How changes to a small helical binder affected its predicted fit to DltE

The most distinctive feature of this site was a phenylalanine on a helix of the target, a broad aromatic ring set among aliphatic side chains. The target was DltE, a putative oxidoreductase from Bacteroidota, and the sequence shown may be one domain of it. The binder was a minibinder of 72 residues. Every structure and every outcome here was computed; nothing was tested in the laboratory.

Target sequence: MINVTSGLAFVPYTKVPVYSATKAFFHSFTLSLQYLLQSKNIEVIEIIPPALNTDLGGKGLHDAAPPVSDFIQAIFNQLQAGKTELTFSFSEVLVKANPEELKSAFQRLNPS
Starting binder sequence: MSRKERLKSLLILSLSQIYDFLLASNGGDDDETGEAAEKAGSARDALRNADDDNLEEALKKALEVLIKSEPF

This is the structural model for those sequences.
């Protein structure tokens, strides 16, 4: 099972609050599935993309994102290494962030 | 089973679930949903038919389609 979540699970974007909440739900649910399905030898892999707007479409919304080829190569290397939480670029920073760092990231993503 | 063979099985399963979900959700009425279902099905079928020489490329393509096809 491969679940694609988002950095928005960790730091919501207030212009898309329902979408951000959906990603937080899916991340939390994925953690439970990893635990519950381990006893059945079912591997649950989470991919956490850094791009905040990949699902919103539109020109210019993807211009700040890393090249898709770099992201795919990084995820593929982590899959081959047997990792089950796959990150790249800023999503790696968010997954490792402590609560104070997440508050700072929230303020940067949602400026006054 | 090698890691690449396990990844092949995982990606085929994930793309099949997306394909089935999109077909059930749309009932055939929405061109965008139909196009997304075709992309997922085509990537799955290409991965099923990949030989050892092109397996890695097929895995990377399937992964790209999976990530871009997510309804989230």

That phenylalanine was the target's Phe76. In the starting model, the binder's third helix lay against it through Glu56, Leu59, Lys60 and Leu63, while Ile67, further along, packed on the target's Val4, Ile47 and Phe71. The binder's first helix supplied Arg3, Leu7 and Leu10, which met the target's Gln80, Leu79 and Ile2 in turn. Near the binder's end, Phe72 lay on the target's Lys23. Each trial below altered the working design, meaning the best design so far, and replacements were kept only when predicted binding improved.

Trial 1 combined three replacements in the binder: leucine 59 to arginine, lysine 60 to glutamine and phenylalanine 72 to threonine. Predicted binding was much weaker, and the working design stayed as it was. Leu59 had packed on the target's Phe76; Lys60 had packed on Ile72 and Phe76 and hydrogen-bonded to Gln73; Phe72 had covered Lys23. The variant's model was too uncertain to show new contacts. Placing arginine's charge against an aromatic ring may have hurt, but the three effects cannot be separated.

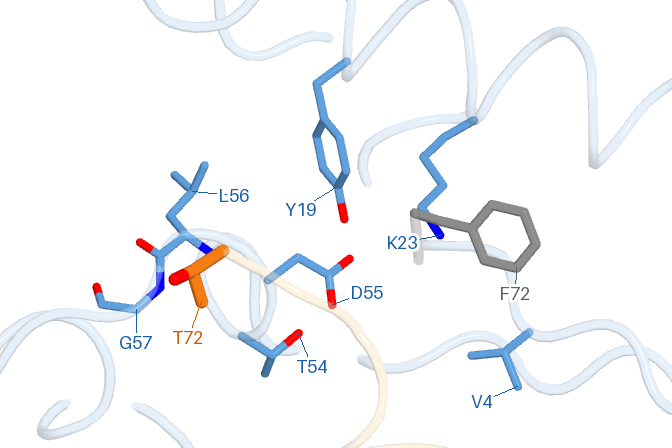
Binder phenylalanine 72 to threonine, laid onto the earlier design's pose, with the old side chain gray, the new one orange and target residues including Val4, Lys23 and Leu56 blue. Only one of the repeated predictions is pictured each time, with dashes for its possible hydrogen bonds; the discussion ignores those that don't recur across predictions.

Trial 2 changed leucine 10 to tyrosine, leucine 63 to proline and lysine 68 to leucine. Predicted binding was again much weaker, so none was kept. Leu10 had packed on the target's Ile2, Lys68 on Val68, and Leu63 on a nonpolar group formed by Ile72, Ile75, Phe76 and Leu79. No new contacts could be read with confidence. Proline fits poorly inside a helix, which makes position 63 a likely source of the trouble, though not a proven one.

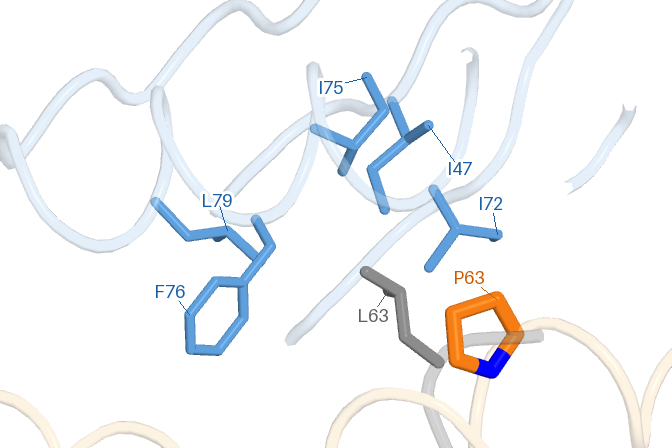
Binder leucine 63 to proline, laid onto the earlier design's pose, near the target's Ile72, Ile75, Phe76 and Leu79.

Trial 3 made a single replacement, leucine 10 to arginine. Predicted binding was weaker, and leucine remained. Because nothing else changed, the loss belongs to this position. The leucine had packed on the target's Ile2, a nonpolar partner; the arginine's own contacts could not be modelled reliably. A likely reason is that a charged side chain gains little from a greasy neighbor.

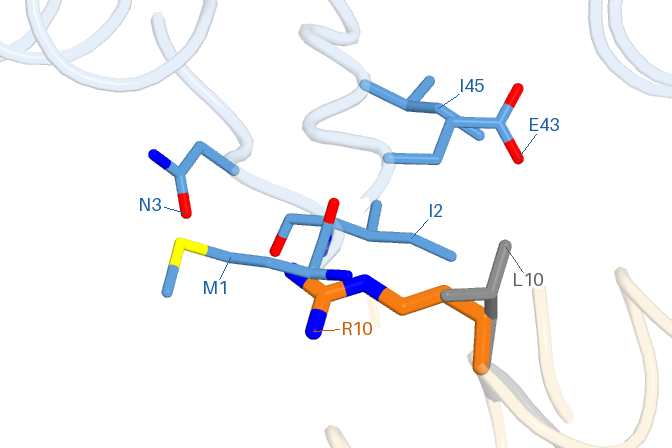
Binder leucine 10 to arginine, laid onto the earlier design's pose, beside the target's Ile2, Glu43 and Ile45.

Trial 4 tested leucine 59 to tryptophan together with phenylalanine 72 to methionine. The result was weaker predicted binding, and the working design did not change. Leu59 had rested on the target's Phe76 and Phe72 on Lys23, but the new arrangement was too uncertain to interpret. Both newcomers were largely nonpolar, so greasiness alone was evidently not enough. Tryptophan's bulk may have been hard to fit, though methionine could equally have contributed.

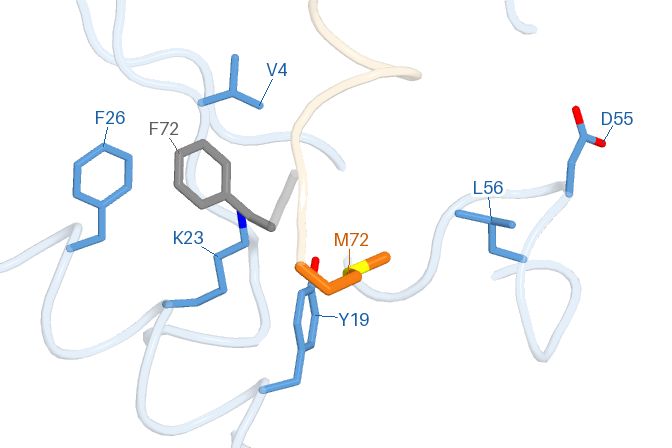
Binder phenylalanine 72 to methionine, with the target's Lys23, Phe26 and Leu56 among the residues drawn.

Trial 5 paired serine 14 to isoleucine with leucine 59 to asparagine. Predicted binding became much weaker, and both were dropped. Ser14 had only grazed the target's Ile2, whereas Leu59 had packed on Phe76. The model gave no dependable contacts for either new residue. Asparagine is polar and a poor substitute for leucine against an aromatic ring, which may explain much of the loss, although the isoleucine was not tested separately.

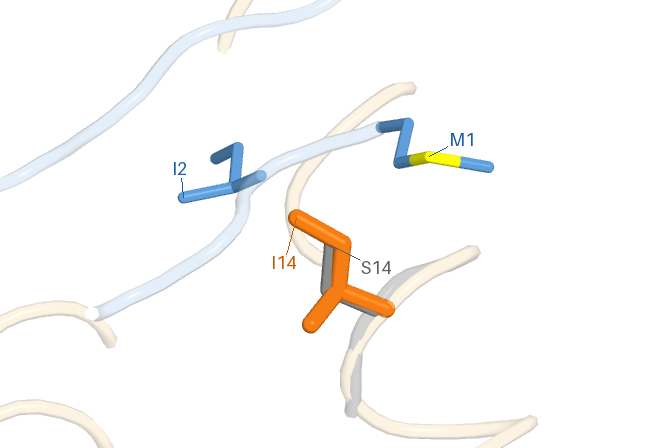
Binder serine 14 to isoleucine, laid onto the earlier design's pose, near the target's Met1 and Ile2.

Trial 6 put acids at two places: lysine 60 to glutamate and phenylalanine 72 to glutamate. Predicted binding was much weaker, leaving the working design untouched. Lys60 had combined packing on the target's Ile72 and Phe76 with a hydrogen bond to Gln73, and Phe72 had packed on Lys23. The new contacts could not be trusted. Opposite charge might have been expected to suit Lys23, but any such benefit did not make up for what the pair lost.

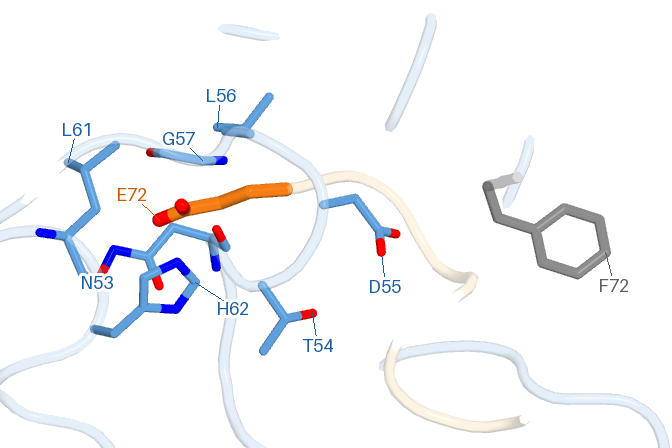
Binder phenylalanine 72 to glutamate, laid onto the earlier design's pose, with the target's Asn53, Asp55 and Leu56 among the residues drawn.

Trial 7 replaced glutamate 64 with tyrosine, in the third helix. Predicted binding was essentially unchanged, so the glutamate stayed. Both side chains packed on the target's Val68 and Ile72. Around them, the binder's Ile67 and Lys68 gained contact with Leu56, while Lys68 gave up Val68. Since the main contacts survived a large change in side chain, this position appeared tolerant.

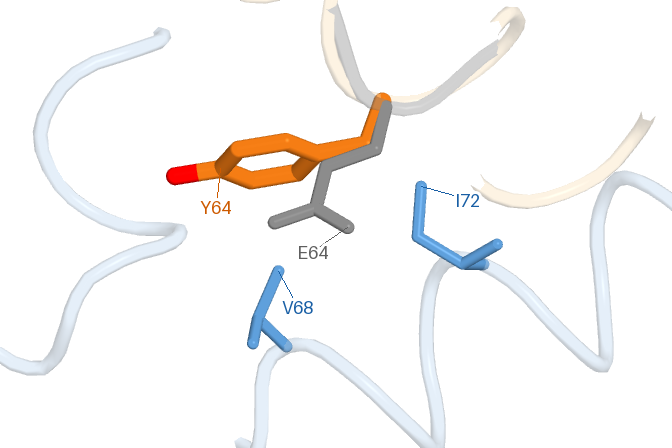
Binder glutamate 64 to tyrosine, beside the target's Val68 and Ile72.

Trial 8 changed isoleucine 67 to proline and nothing else. Predicted binding was much weaker, and isoleucine was retained. It had packed on the target's Val4, Ile47 and Phe71, a nonpolar patch; no reliable contacts replaced these. Proline both disturbs helices and offers a smaller side chain, so either effect could have contributed.

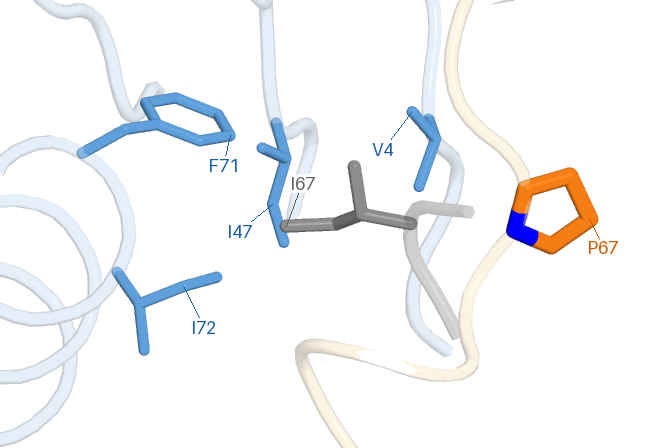
Binder isoleucine 67 to proline, laid onto the earlier design's pose, near the target's Val4, Ile47 and Phe71.

Trial 9 joined serine 14 to tryptophan with isoleucine 67 to valine. Predicted binding was weaker, and neither replacement was carried forward. Ser14 had made only slight contact with the target's Ile2, while Ile67 had packed on Val4, Ile47 and Phe71. What the new side chains touched remained unclear. Tryptophan is far larger than serine and may have crowded the site; valine is a milder change, but the pair leaves the cause open.

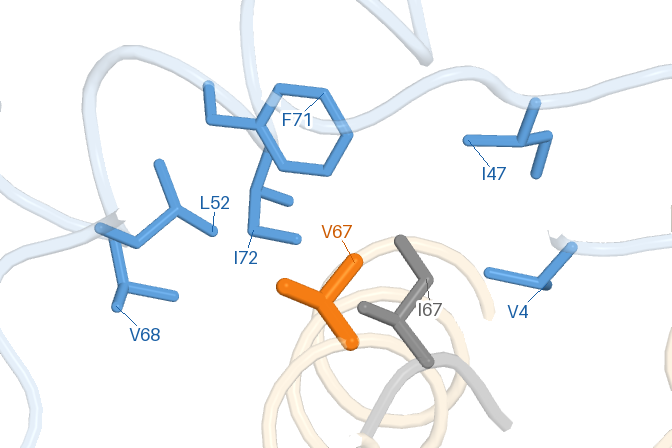
Binder isoleucine 67 to valine, with the target's Val4, Ile47 and Phe71 among the residues drawn.

Trial 10 brought leucine 7 to proline, leucine 10 to valine and lysine 68 to valine. This set also gave weaker predicted binding and was set aside. The original residues had packed on the target's Leu79, Ile2 and Val68 respectively, and no confident contacts were modelled for their replacements. Proline in the first helix is a plausible culprit, but the trial does not isolate it.

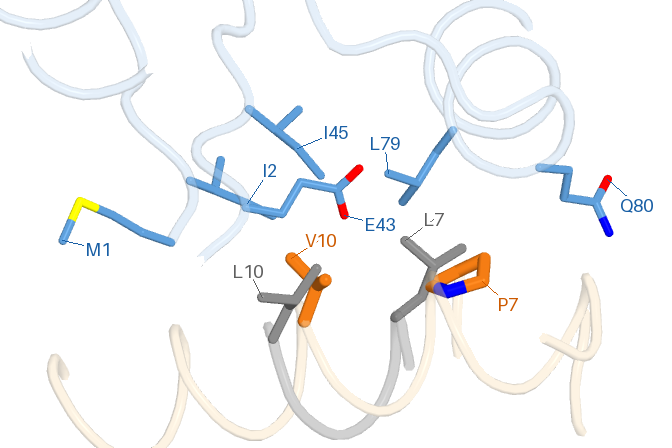
Binder leucine 7 to proline and leucine 10 to valine, near the target's Ile2, Ile45, Leu79 and Gln80.

Trial 11 replaced glutamate 70 with serine, in the loop after the third helix. Predicted binding was stronger, and Ser70 entered the working design. Both residues packed on the target's Val4, so this contact alone does not explain the gain. Nearby, the binder's Lys68 moved its packing from Val68 to Leu56. Removing a negative charge beside nonpolar Val4 may have helped.

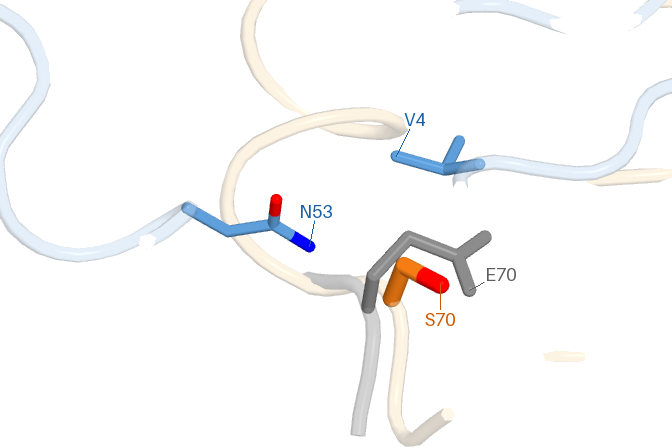
Binder glutamate 70 to serine, near the target's Val4 and Asn53.

Trial 12 made three replacements: arginine 3 to lysine, lysine 60 to serine and glutamate 64 to tryptophan. Predicted binding was weaker, and the working design kept its original residues. Arg3 had formed a salt bridge with the target's Glu43, hydrogen-bonded to the backbone of Leu79 and packed on Gln80; Lys3 kept only the packing. Ser60 lost the hydrogen bond to Gln73 and made only marginal contact with Ile72 and Phe76. Trp64 still packed on Val68 and Ile72. Elsewhere, Glu56 lost Phe76, Leu63 lost Leu79 and Lys68 lost Leu56. Serine's short side chain probably contributed, but so may the change at Arg3.

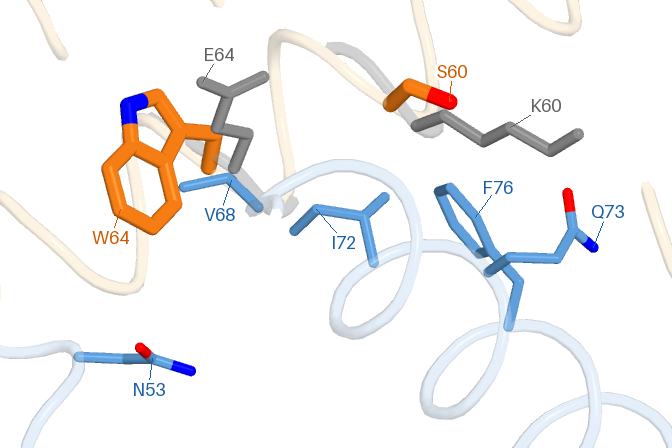
Binder glutamate 64 to tryptophan and lysine 60 to serine, near the target's Val68, Ile72, Gln73 and Phe76.

Trial 13 combined leucine 10 to methionine with leucine 66 to isoleucine. Predicted binding was stronger, and both were carried forward. Where Leu10 had packed on the target's Ile2, Met10 also packed on Glu43 and Ile45. Ile66 made only slight contact with Ile2 and Val4, and Leu63 lost its packing on Ile72. Methionine's longer nonpolar side chain may account for the broader contact, though the pair was never split.

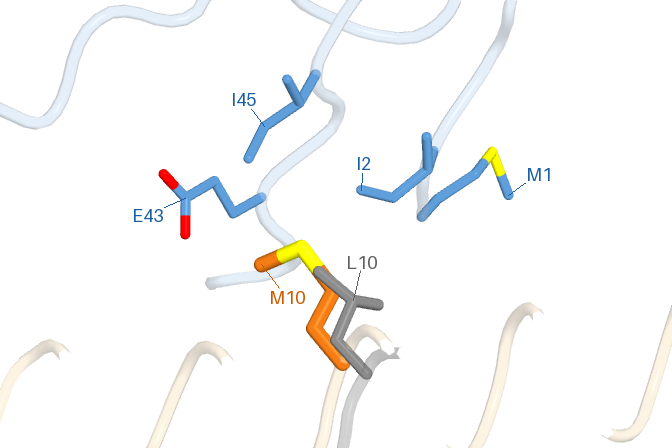
Binder leucine 10 to methionine, beside the target's Ile2, Glu43 and Ile45.

Trial 14 changed glutamate 64 to arginine. Predicted binding held about level, so the glutamate stayed in place. Despite the reversed charge, Arg64 packed on the same target residues, Val68 and Ile72. With nonpolar partners on the target side, the sign of the charge probably mattered little.

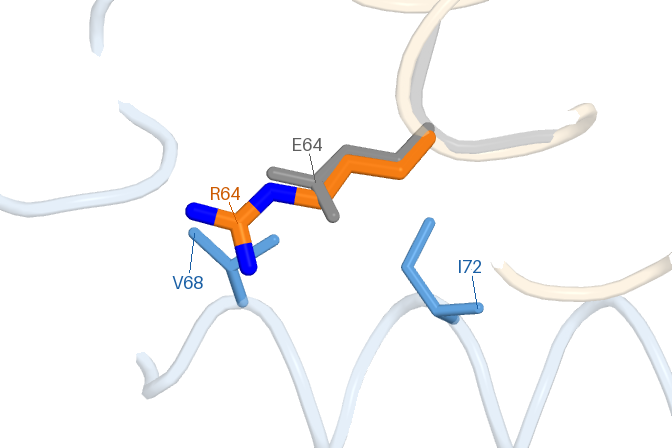
Binder glutamate 64 to arginine, near the target's Val68 and Ile72.

Trial 15 introduced leucine 7 to isoleucine, serine 14 to lysine and leucine 59 to isoleucine. Predicted binding was stronger, and all three joined the working design. Ile7 kept the target's Leu79 and added Gln80, while Ile59 kept Phe76. Lys14 packed on Ile2 and its side chain hydrogen-bonded to that residue's backbone, where serine had offered little. Elsewhere, Leu63 regained Ile72; the backbone of Pro71 gained a hydrogen bond to Lys23, while Phe72 lost its own backbone bond there and its packing on Thr22. Lysine's greater length may have helped, but credit belongs to the set.

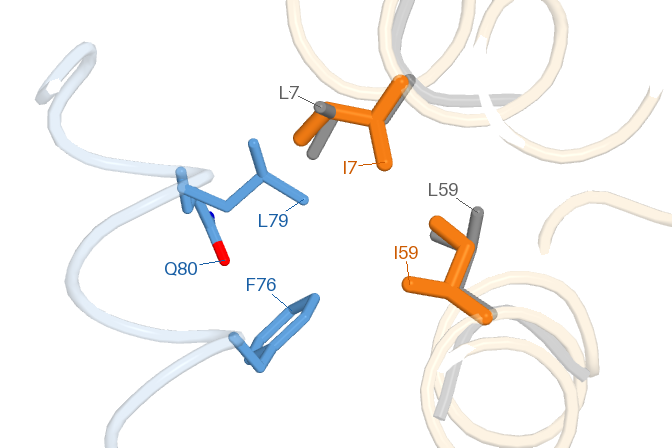
Binder leucine 7 to isoleucine and leucine 59 to isoleucine, near the target's Phe76, Leu79 and Gln80.

Trial 16 paired lysine 4 to arginine with isoleucine 67 to valine. Predicted binding was roughly unchanged, and neither was adopted. Arg4 hydrogen-bonded to the target's Gln80, where Lys4 had only skimmed Phe76 and Gln80. Val67 kept Phe71 but lost Ile47 and Leu56, as expected of a smaller side chain, and the backbone bond from Pro71 to Lys23 disappeared. The gain and losses may have offset each other.

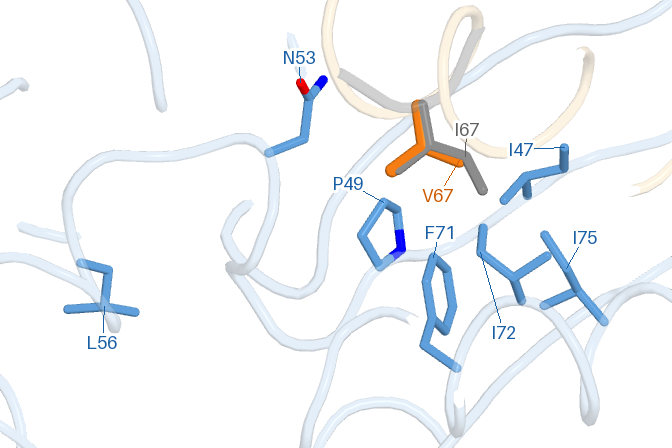
Binder isoleucine 67 to valine, with the target's Ile47, Leu56 and Phe71 among the residues drawn.

Trial 17 repeated glutamate 64 to arginine, now in the improved working design. Predicted binding again stayed about the same, and the glutamate remained. It had packed on the target's Val68 and Ile72; this time arginine made only light contact with them and with Ser69. That such thinning cost little suggests that this position added little to the predicted affinity.

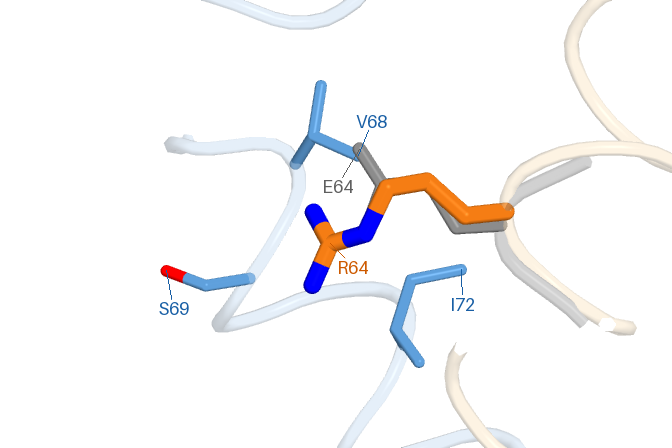
Binder glutamate 64 to arginine in the later working design, near the target's Val68, Ser69 and Ile72.

Trial 18 replaced lysine 60 with leucine, leucine 63 with serine and glutamate 64 with aspartate. Predicted binding was much weaker, and all three were rejected. Leu60 still packed on the target's Ile72 and Phe76, and now on Gln73, but without the hydrogen bond. Ser63 barely met Ile72 and Ile75, and lost Phe76 and Leu79. Asp64 kept Ile72 but not Val68, and Arg3 lost its packing on Gln80. Small, polar serine in a nonpolar pocket is the likeliest reason, though not an isolated one.

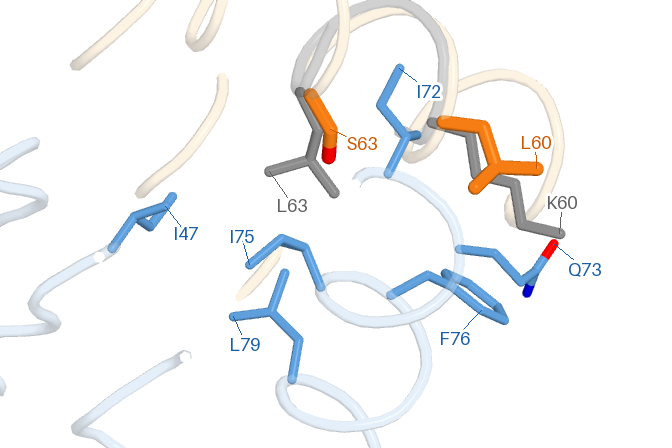
Binder lysine 60 to leucine and leucine 63 to serine, near the target's Ile72, Gln73, Phe76 and Leu79.

Trial 19 changed isoleucine 7 to tyrosine. Predicted binding was weaker, so isoleucine stayed. Tyr7 packed on the target's Ile45 and Leu79 and its side chain hydrogen-bonded to the backbone of Leu79, but packing on Gln80 was gone. Met10 gained Met1 and Arg3 gained Gly82, yet Arg3 lost both its salt bridge with Glu43 and its hydrogen bond to the backbone of Leu79. The larger tyrosine may have displaced Arg3, trading away more than it brought.

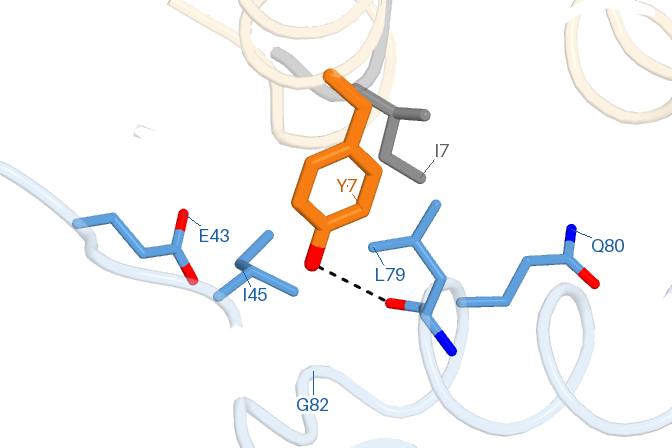
Binder isoleucine 7 to tyrosine, near the target's Glu43, Ile45, Leu79 and Gln80.

The best design overall was therefore the working design left by trial 15, carrying Ile7, Met10, Lys14, Ile59, Ile66 and Ser70. Its predicted binding was much stronger than the starting design's.

Final binder sequence: MSRKERIKSMLILKLSQIYDFLLASNGGDDDETGEAAEKAGSARDALRNADDDNLEEAIKKALEVIIKSSPF

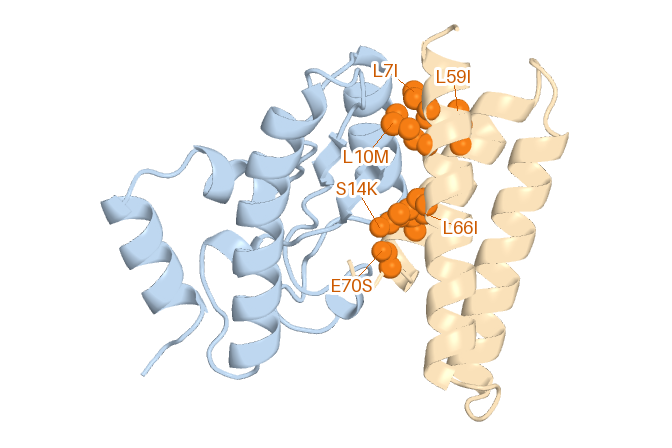
The whole final complex, with the target pale blue, the binder pale orange and the side chains that differ from the start shown as orange spheres.

Taken together, the predictions favored a binder that kept a nonpolar face on its third helix against the target's Phe76 and its neighbors. Position 63 appeared to need a large nonpolar side chain such as leucine; proline and serine there both appeared in much weaker sets. Position 59 accepted leucine or isoleucine, while arginine, asparagine and tryptophan all came in losing combinations. Position 67 favored isoleucine. Proline alone was severely harmful there, and valine gave mixed results in company. Lysine suited position 60, where it joined packing to a hydrogen bond with Gln73, although its replacements were never tested alone.

On the first helix, position 10 favored a flexible nonpolar side chain over arginine, with methionine part of a stronger pair. Position 7 favored isoleucine over the larger tyrosine. Arg3 was worth protecting for its links to Glu43 and the backbone of Leu79, and Lys14 looked useful beside Ile2, though neither was isolated. In the closing loop, serine was preferred to glutamate at position 70, and Phe72 was best left alone, since every set that altered it did worse. Position 64 tolerated glutamate, tyrosine or arginine, making it a reasonable place for changes made for other reasons. Above all, the predictions advised against proline within the helices and against polar or charged side chains facing the target's nonpolar core.